# Mutating a nanobody against type III pantothenate kinase

The target is type III pantothenate kinase from Campylobacterales: MILCDIGNSTAKFYNNGISKVMSIKEFQKFEPKDTVYFINVNPNFKRKLKGTLFFDLAPYFEINTLYSKELGVDRIAASCAINDGIVIDAGSAITVDMVNKNIHMGGFILPGITKYVEAYKSISSVLDVGLNSQVNLDKIPLNTRDAITYGVVNSVVLLVENIAKNRKIYITGGDGQFLSQFFKNAVYDKNLVFRSMLNVIKSKGL

The starting binder is a 113-residue nanobody (VHH): DVQLQASGGGSVQAGGSLRLSCVASQNIDSFYSMGWYRQVPGSQRERVALIAGDRTLYAGSVEGRFTISRDNAKNSIYLQMNNLKPEDSAVYYCRAVRSRKYWGQGTQVTVSS

In silico complex, binder last:
């Protein structure tokens, strides 16, 4: 059974407990040999994904939500993976969604870590210094690399903690492992969305 | 409560054809999926064919030989089995899924060489 989470920057594959990441450019050339169950937020693949070996899971997700009908399938899938807490998907965008006793209470969206870094580069070459993965968030930064890292990470962490209080935080996505280290009550799970997709396949007999 | 009645099994020589039918007691539009499964004694049931919305899926061993179809007016699904092989011999079960999984009684298919 092959699962695929198709985003704007990458396509993530899952098969028998093993996950791997494919660029969108590589995914353009990908032709499946077996059925691929997918969710997709990338509009550029509508024609490709109508192929006989692609099975769209989006119609089969059910979510009890207070959000408008425009909630993306990626946020639906991530939110359906938990019963209670905060779910963060740190991909090309950072999506943050709150679930309270199996009710999706809403959420918010931030730029992904790569997009934050690109924004600083677009301002000035002086700000194109990368991130410090060991930044100390308890001290005011004294150099440019730490100043950028502190601003980016705390923009995410403080906003999330403002709504999380003591709730458990579930983090997935390519930048999720990096961000998880800055939360007191967080669990990183790279396969969180895939577990949600597997639950839908099982419960709907797909 | 949902009842599924499968029929159409029998004995046939290799290369022959059979058509299985499954009639549901309720409107089949209410199910997320319906399908055909088969079981050889001592093994687990394996999926042969599935129909869900406008999509169909087949096991690799039967693709090109078997065709699942549905008739909403008759609350039925069918499995057309062509070019049958001895390894297709099994008990065939109809399944429907909604709030739970519903199984029909099996129908025996026996393919002799």
């Amino acid at each position: 059974m092959i699962l695929c989470d198709i985003g704007n920057s990458t396509a993530k594959f899952y098969n028998n407990g093993i996950s791997k990441v494919m660029s969108i450019k590589e995914f353009q050339k990908f032709e499946p040999k077996d059925t691929v169950y997918f969710i997709n937020v990338n509009p550029n693949f509508k024609r490709k994904l109508k192929g006989t070996l692609f099975f769209d899971l989006a119609p089969y997700f059910e979510i009890n939500t207070l959000y408008s009908k425009e909630l993306g399938v990626d946020r639906i899938a991530a939110s359906c993976a938990i019963n209670d807490g905060i779910v963060i998907d740190a991909g090309s965008a950072i999506t943050v969604d709150m679930v309270n006793k199996n009710i999706h209470m809403g959420g918010f969206i931030l730029p992904g870590i790569t997009k934050y870094v690109e924004a600083y580069k677009s301002i000035s070459s002086v700000l194109d210094v990368g991130l410090n993965s060991q930044v100390n968030l308890d001290k005011i930064p004294l150099n440019t690399r730490d100043a950028i890292t502190y601003g980016v990470v705390n923009s995410v962490v403080l906003l999330v903690e403002n709504i999380a209080k003591n709730r458990k935080i579930y983090i997935t996505g390519g930048d999720g492992q990096f961000l998880s280290q800055f939360f007191k009550n967080a669990v990183y799970d790279k396969n969180l969305v895939f577990r949600s997709m597997l639950n839908v396949i099982k419960s709907k007999g797909l | 409560d949902v009842q599924l009645q499968a029929s159409g099994g029998g004995s046939v020589q290799a290369g022959g054809s059979l058509r299985l039918s499954c009639v549901a007691s309720q409107n089949i539009d209410s199910f997320y999926s319906m399908g055909w499964y088969r079981q050889v004694p001592g093994s687990q049931r394996e999926r042969v064919a599935l129909i869900a919305g406008d999509r169909t899926l087949y096991a690799g061993s039967v693709e090109g030989r078997f065709t699942i179809s549905r008739d909403n007016a008759k609350n039925s699904i069918y499995l057309q089995m062509n070019n049958l092989k001895p390894e297709d011999s099994a008990v065939y079960y109809c399944r429907a899924v909604r709030s739970r999984k519903y199984w029909g009684q099996g129908t025996q298919v026996t393919v002799s060489s």

Residues are numbered sequentially along each chain, not by an antibody scheme. All structures and binding outcomes here are computational estimates, and none has been measured.

## The site

One part of the site centres on the target's strand residues Tyr37 and Phe55, with Thr35 and Tyr60 nearby. The binder's CDR2 covers it with Ala52, Arg55 and Leu57. The other part is the target's C-terminus, where a helix ends at Lys204 and trails into Gly205 and Leu206. Here the binder uses Tyr32 and Ser33 of CDR1, Leu50 of CDR2, and Arg95 and Val97 of CDR3. Its framework Arg47 spans both parts.

Each round mutates the best binder so far, called the incumbent, and compares the result with it.

## Round 1: Leu57Pro

With Leu57Pro in CDR2, predicted affinity falls sharply. Leucine rests against target Thr35, Tyr37 and Phe55, whereas the proline variant cannot be placed reliably. Proline has less reach and constrains the backbone, and either could disturb this packing.

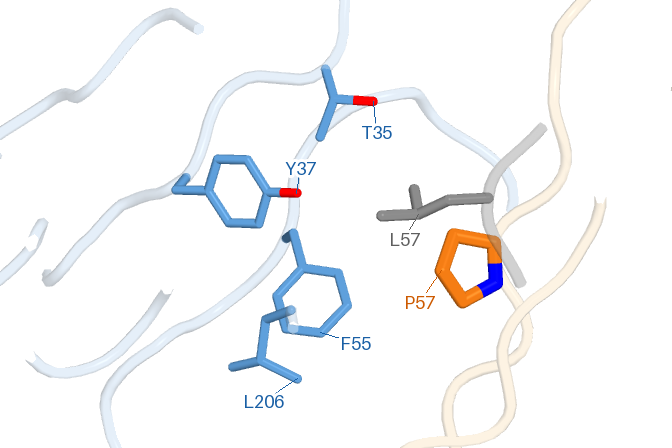
Leu57Pro, with the old side chain in gray, the new one in orange, and target Thr35, Tyr37, Phe55 and Leu206 in blue. In every panel, a dashed line is a polar contact in that particular model; only those that persist from model to model count as bonds in the text.

## Round 2: Val97Ser

Val97Ser in CDR3 gives a much poorer predicted binder. Valine lies against target Lys204 and Gly205, and no dependable complex emerges with serine. A smaller, polar side chain may supply too little nonpolar surface here.

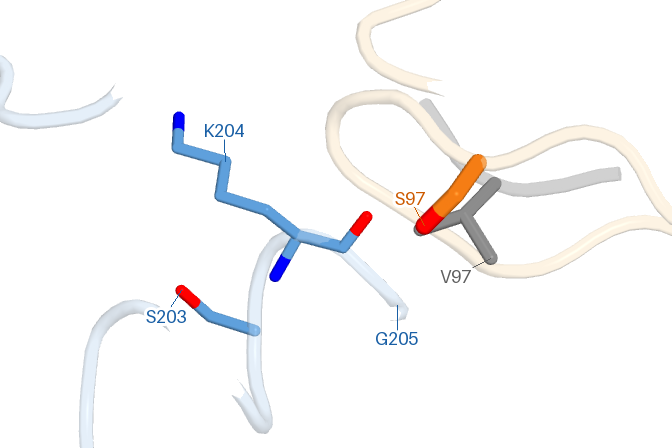
Val97Ser beside target Ser203, Lys204 and Gly205.

## Round 3: Tyr32Ile and Leu57Asp

Together, Tyr32Ile and Leu57Asp score far below the incumbent, and the binder's position becomes uncertain. Isoleucine cannot reproduce the tyrosine's hydrogen bonds to target Glu62 and Lys204, while aspartate would bring a charge to the rings of target Tyr37 and Phe55. Either mutation could be responsible.

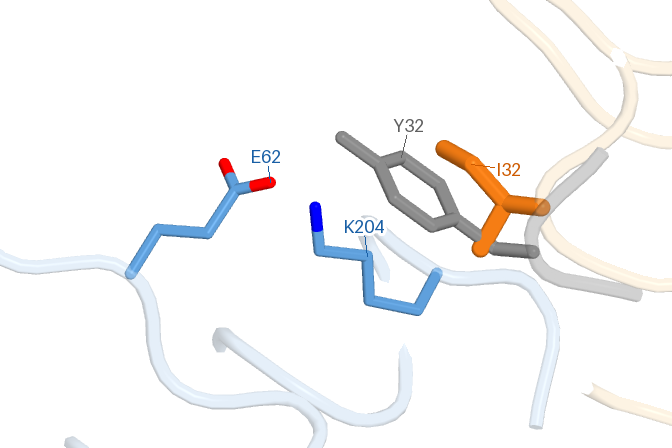
Tyr32Ile with target Glu62 and Lys204.

## Round 4: Tyr32Phe and Leu57Pro

The variant carrying Tyr32Phe and Leu57Pro is predicted to bind much worse, and it has no trustworthy placement. Phenylalanine keeps the ring that meets target Lys204 but lacks the hydrogen-bonding hydroxyl. Since Leu57Pro alone causes a large drop, this round says little about that hydroxyl's worth.

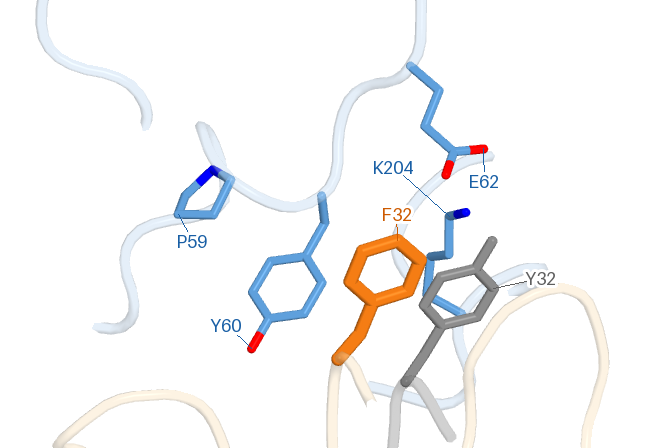
Tyr32Phe near target Pro59, Tyr60, Glu62 and Lys204.

## Round 5: Arg55Gln

Arg55Gln in CDR2 is expected to enhance affinity. Arginine hydrogen-bonds to the backbone of target Gly51, Thr52 and Phe54 and leans on Phe55. Glutamine keeps the Phe55 contact but trades those bonds for packing against target Asp56 and a hydrogen bond to its backbone. A shorter, neutral amide may fit this strand at a lower cost in flexibility and desolvation. The variant becomes the incumbent.

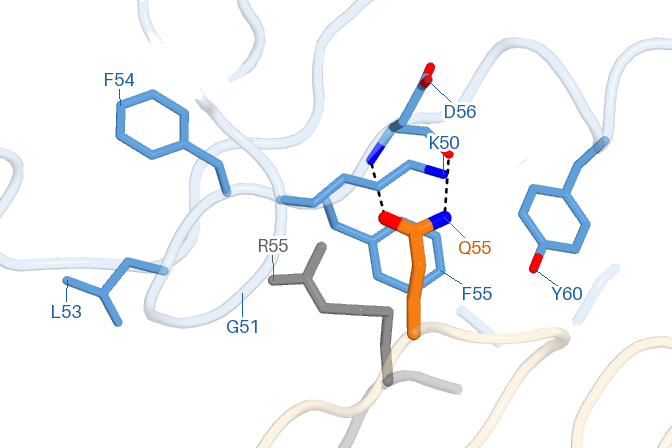
Arg55Gln among target residues including Gly51, Phe54, Phe55 and Asp56.

## Round 6: Asp54Ala and Lys101Glu

When Asp54Ala in CDR2 is paired with Lys101Glu in CDR3, predicted affinity rises. The incumbent's Asp54 forms a salt bridge with target Lys50, whereas alanine makes no lasting contact, and neither does either residue at binder position 101. Binder Arg95 also loses its hydrogen bond to the backbone of target Gly205.

These losses do not explain the gain, and neither mutation can be credited alone. Both join Gln55 in the new incumbent.

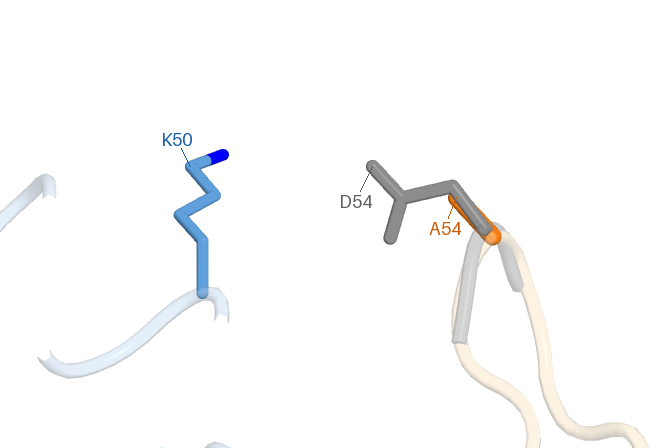
Asp54Ala next to target Lys50.

## Round 7: Val97Ile

Val97Ile is expected to reduce affinity greatly. Isoleucine touches target Lys204 and Gly205 just as valine does, so the contacts offer no explanation. Even a conservative mutation, adding a single carbon, can be costly in a prediction.

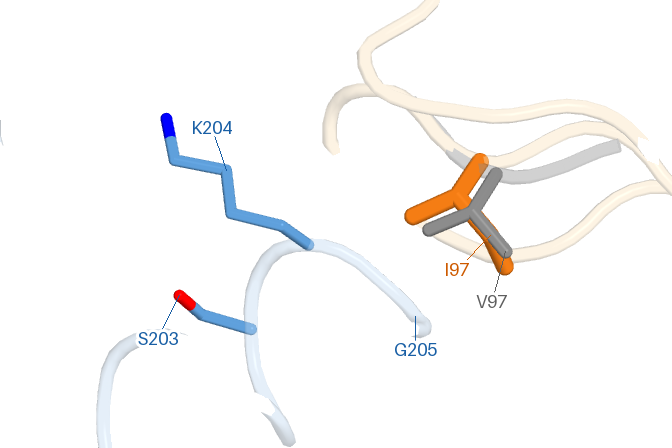
Val97Ile against target Ser203, Lys204 and Gly205.

## Round 8: Leu57Tyr

The Leu57Tyr variant is a far poorer predicted binder. Tyrosine still meets target Thr35 and Phe55 but loses Tyr37, and a new hydrogen bond from binder Gln55 to target Tyr60 does not make up the difference. A flat ring seems less able than branched leucine to settle against this patch.

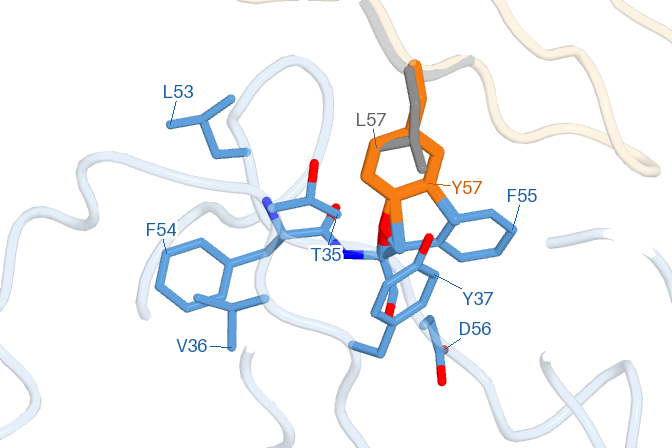
Leu57Tyr with target residues including Thr35, Tyr37 and Phe55.

## Round 9: Tyr32Arg and Leu57Asn

Combining Tyr32Arg with Leu57Asn lowers predicted affinity. In this incumbent, Tyr32 simply lies against target Lys204. Arginine retains that contact and hydrogen-bonds to the backbone of target Ser203, but sets its positive charge near the lysine's. Asparagine hydrogen-bonds to target Thr35 and touches Thr35 and Phe55, but not Tyr37.

Elsewhere, binder Leu50, Gln55 and Glu63 gain contacts with target Phe55, Tyr60 and Thr52 respectively, while binder Val97 leaves target Lys204. Repulsion and lost packing may outweigh the additions, though the mutations' effects cannot be separated.

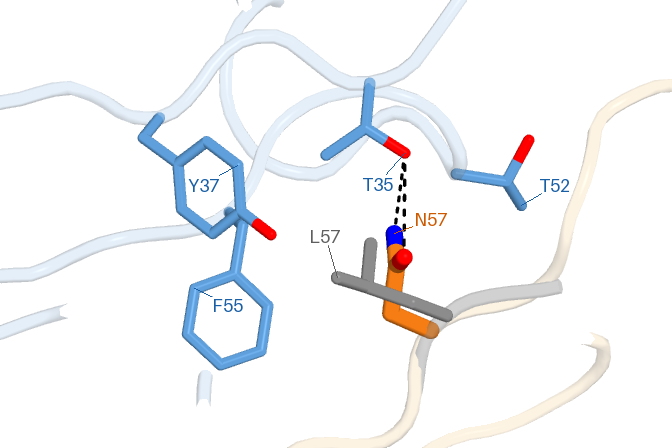
Leu57Asn with target Thr35, Tyr37, Thr52 and Phe55.

## Round 10: Val97Glu

Val97Glu scores below the incumbent. Glutamate preserves the packing against target Lys204 and Gly205 but forms no salt bridge with the lysine, and binder Glu63 gains a hydrogen bond to target Thr52. The contacts leave the drop unexplained. With serine, isoleucine and glutamate all disfavored, valine's particular shape may matter.

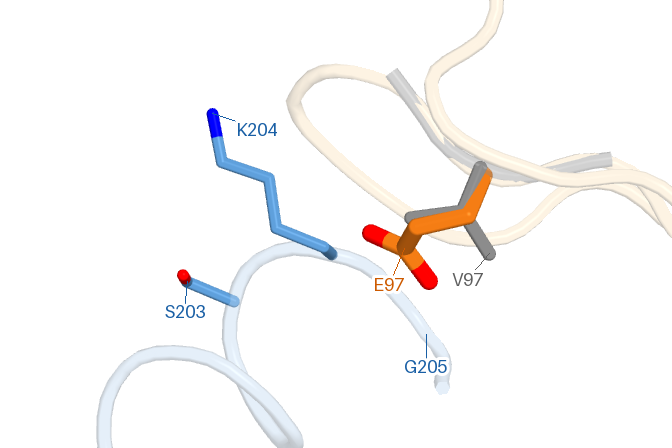
Val97Glu alongside target Ser203, Lys204 and Gly205.

## Round 11: Ser33Asn

After Ser33Asn in CDR1, the nanobody is predicted to bind far worse. Serine hydrogen-bonds to the backbone of target Lys204 and Gly205, while asparagine holds only Lys204. Binder Arg95 regains its bond to Gly205 and binder Glu63 engages target Thr52, but binder Val97 loses its packing. The longer side chain plausibly nudges the binder off its close fit to the target's tail.

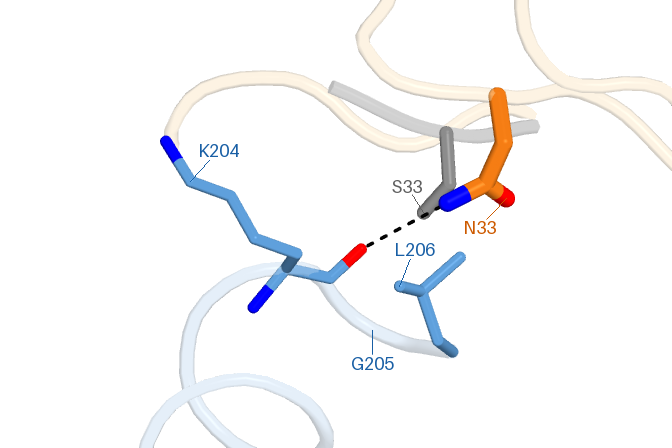
Ser33Asn with target Lys204, Gly205 and Leu206.

## Round 12: Ala52Met

Ala52Met in CDR2 brings a steep fall in predicted affinity. The incumbent's alanine nestles against target Phe55 and Tyr60, and its backbone hydrogen-bonds to Tyr60. The methionine variant yields no reliable arrangement, probably because this spot has little room beyond a methyl group.

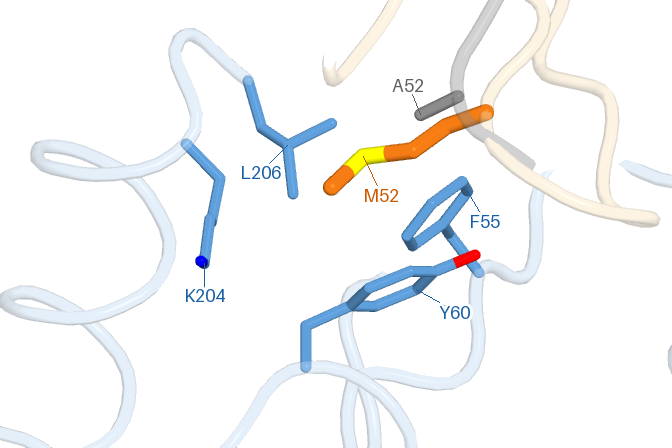
Ala52Met amid target Phe55, Tyr60, Lys204 and Leu206.

## Round 13: Gln55Asp

Gln55Asp makes a much poorer predicted binder. Aspartate keeps target Phe55 and hydrogen-bonds to Tyr60, but gives up both the packing and the backbone bond with target Asp56. It is shorter than glutamine and lacks the amide donor, and its charge may be unwelcome beside another aspartate.

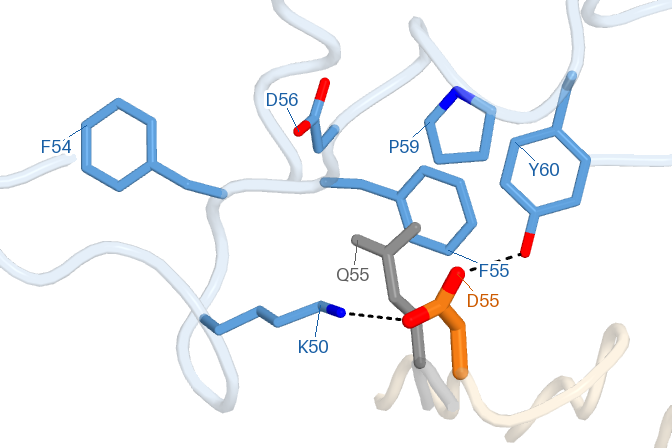
Gln55Asp with target residues including Phe55, Asp56 and Tyr60.

## Round 14: Tyr32Arg and Ser33Asn

The CDR1 pair Tyr32Arg and Ser33Asn scores far below the incumbent. Arginine again bonds to the backbone of target Ser203 with its charge near Lys204, and asparagine again misses target Gly205. Binder Ala52 stops packing against target Tyr60, and binder Val97 loses its contacts.

New hydrogen bonds from binder Tyr58, Gly60 and Glu63 to target Thr35, Asp34 and Thr52 suggest a shifted binder. Ser33Asn is already very costly alone, so the arginine's share is unclear.

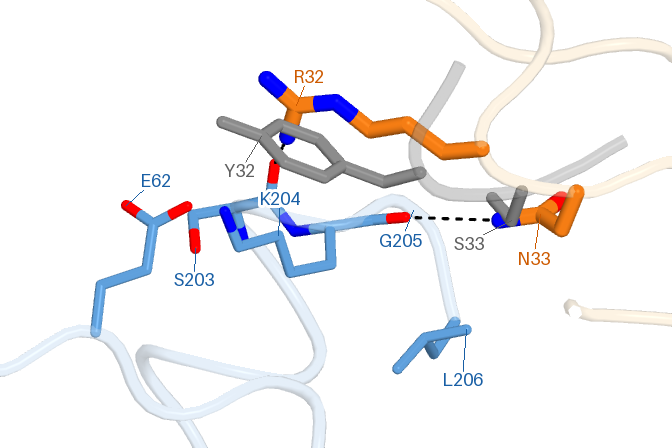
Tyr32Arg and Ser33Asn with target Glu62 and Ser203 through Leu206.

## Round 15: Leu50Tyr and Arg98Ser

Leu50Tyr in CDR2 with Arg98Ser in CDR3 is expected to reduce affinity severely. In the incumbent, Leu50 sits against target Leu206 and Arg98 only grazes target Ser203. The variant cannot be positioned with confidence. Tyrosine may crowd a leucine-to-leucine contact, but an effect of the serine cannot be excluded.

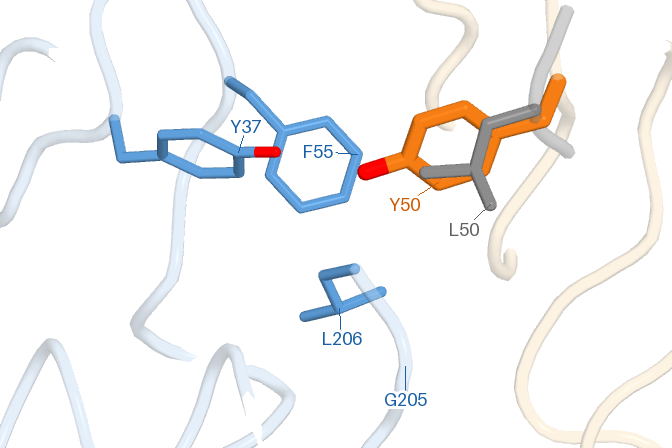
Leu50Tyr near target Tyr37, Phe55, Gly205 and Leu206.

## Round 16: Ala52Glu and Arg95Leu

With Ala52Glu and Arg95Leu, predicted affinity falls a long way, and the variant's contacts are uncertain. Glutamate would put bulk and charge where alanine meets target Phe55 and Tyr60, echoing the likely crowding by methionine. Binder Arg95 only brushes target Gly205, yet its replacement could also contribute.

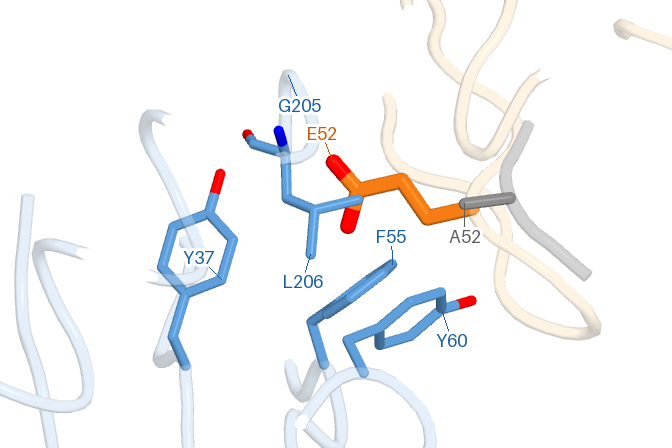
Ala52Glu, overlaid on the incumbent's pose, with target Tyr37, Phe55, Tyr60, Gly205 and Leu206.

## Round 17: Leu57Val

The Leu57Val variant is predicted to bind worse. Valine keeps target Thr35 and Phe55 but, like tyrosine and asparagine, loses Tyr37. Being hydrophobic is apparently not enough without leucine's reach and shape.

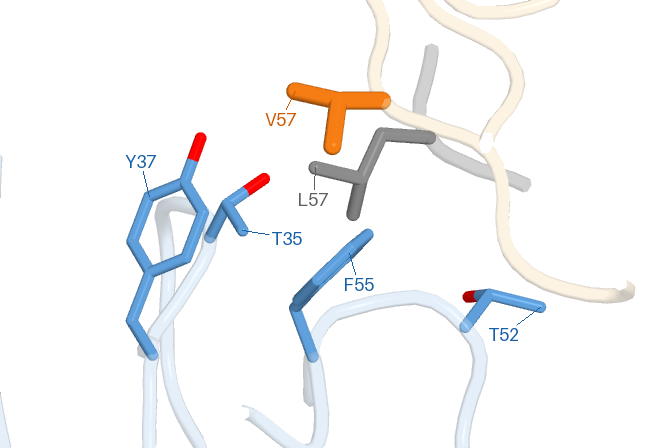
Leu57Val beside target Thr35, Tyr37, Thr52 and Phe55.

## The final design

The best design is the incumbent from round 6, carrying Arg55Gln, Asp54Ala and Lys101Glu: DVQLQASGGGSVQAGGSLRLSCVASQNIDSFYSMGWYRQVPGSQRERVALIAGAQTLYAGSVEGRFTISRDNAKNSIYLQMNNLKPEDSAVYYCRAVRSREYWGQGTQVTVSS

It is a far better predicted binder than the starting nanobody, although its interface is modelled with only moderate confidence.

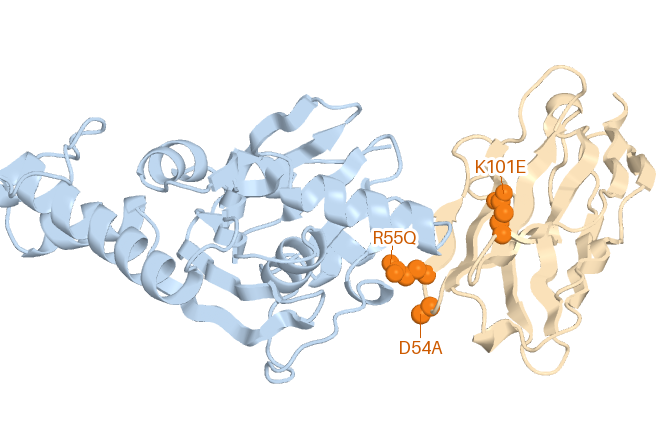
The whole final complex, with the target pale blue, the binder pale orange, and binder Ala54, Gln55 and Glu101 as orange spheres.

## What this target wants from a binder

At the target's aromatic patch, the predictions favor closely fitted, uncharged side chains. Binder position 57 prefers leucine, which spans target Thr35, Tyr37 and Phe55. Position 52 prefers a small alanine against target Phe55 and Tyr60, and position 55 a neutral glutamine that reaches the backbone of target Asp56.

At the target's C-terminus, they favor the binder's small Ser33 for backbone hydrogen bonds and Val97 for compact packing. Binder Tyr32 and Leu50 cover target Lys204 and Leu206, though neither is mutated alone. Binder Arg47, never varied, hydrogen-bonds to target Tyr37 and the Leu206 backbone. Binder Ala54 and Glu101 are favored as a pair, without steady contacts.

In the binder, the predictions argue against added bulk at positions 33 and 52, aspartate at 55, and even conservative swaps at 57 and 97. Positive charge beside target Lys204 is also suspect. Above all, they favor preserving the existing packing, since new hydrogen bonds elsewhere repeatedly fail to compensate for its loss.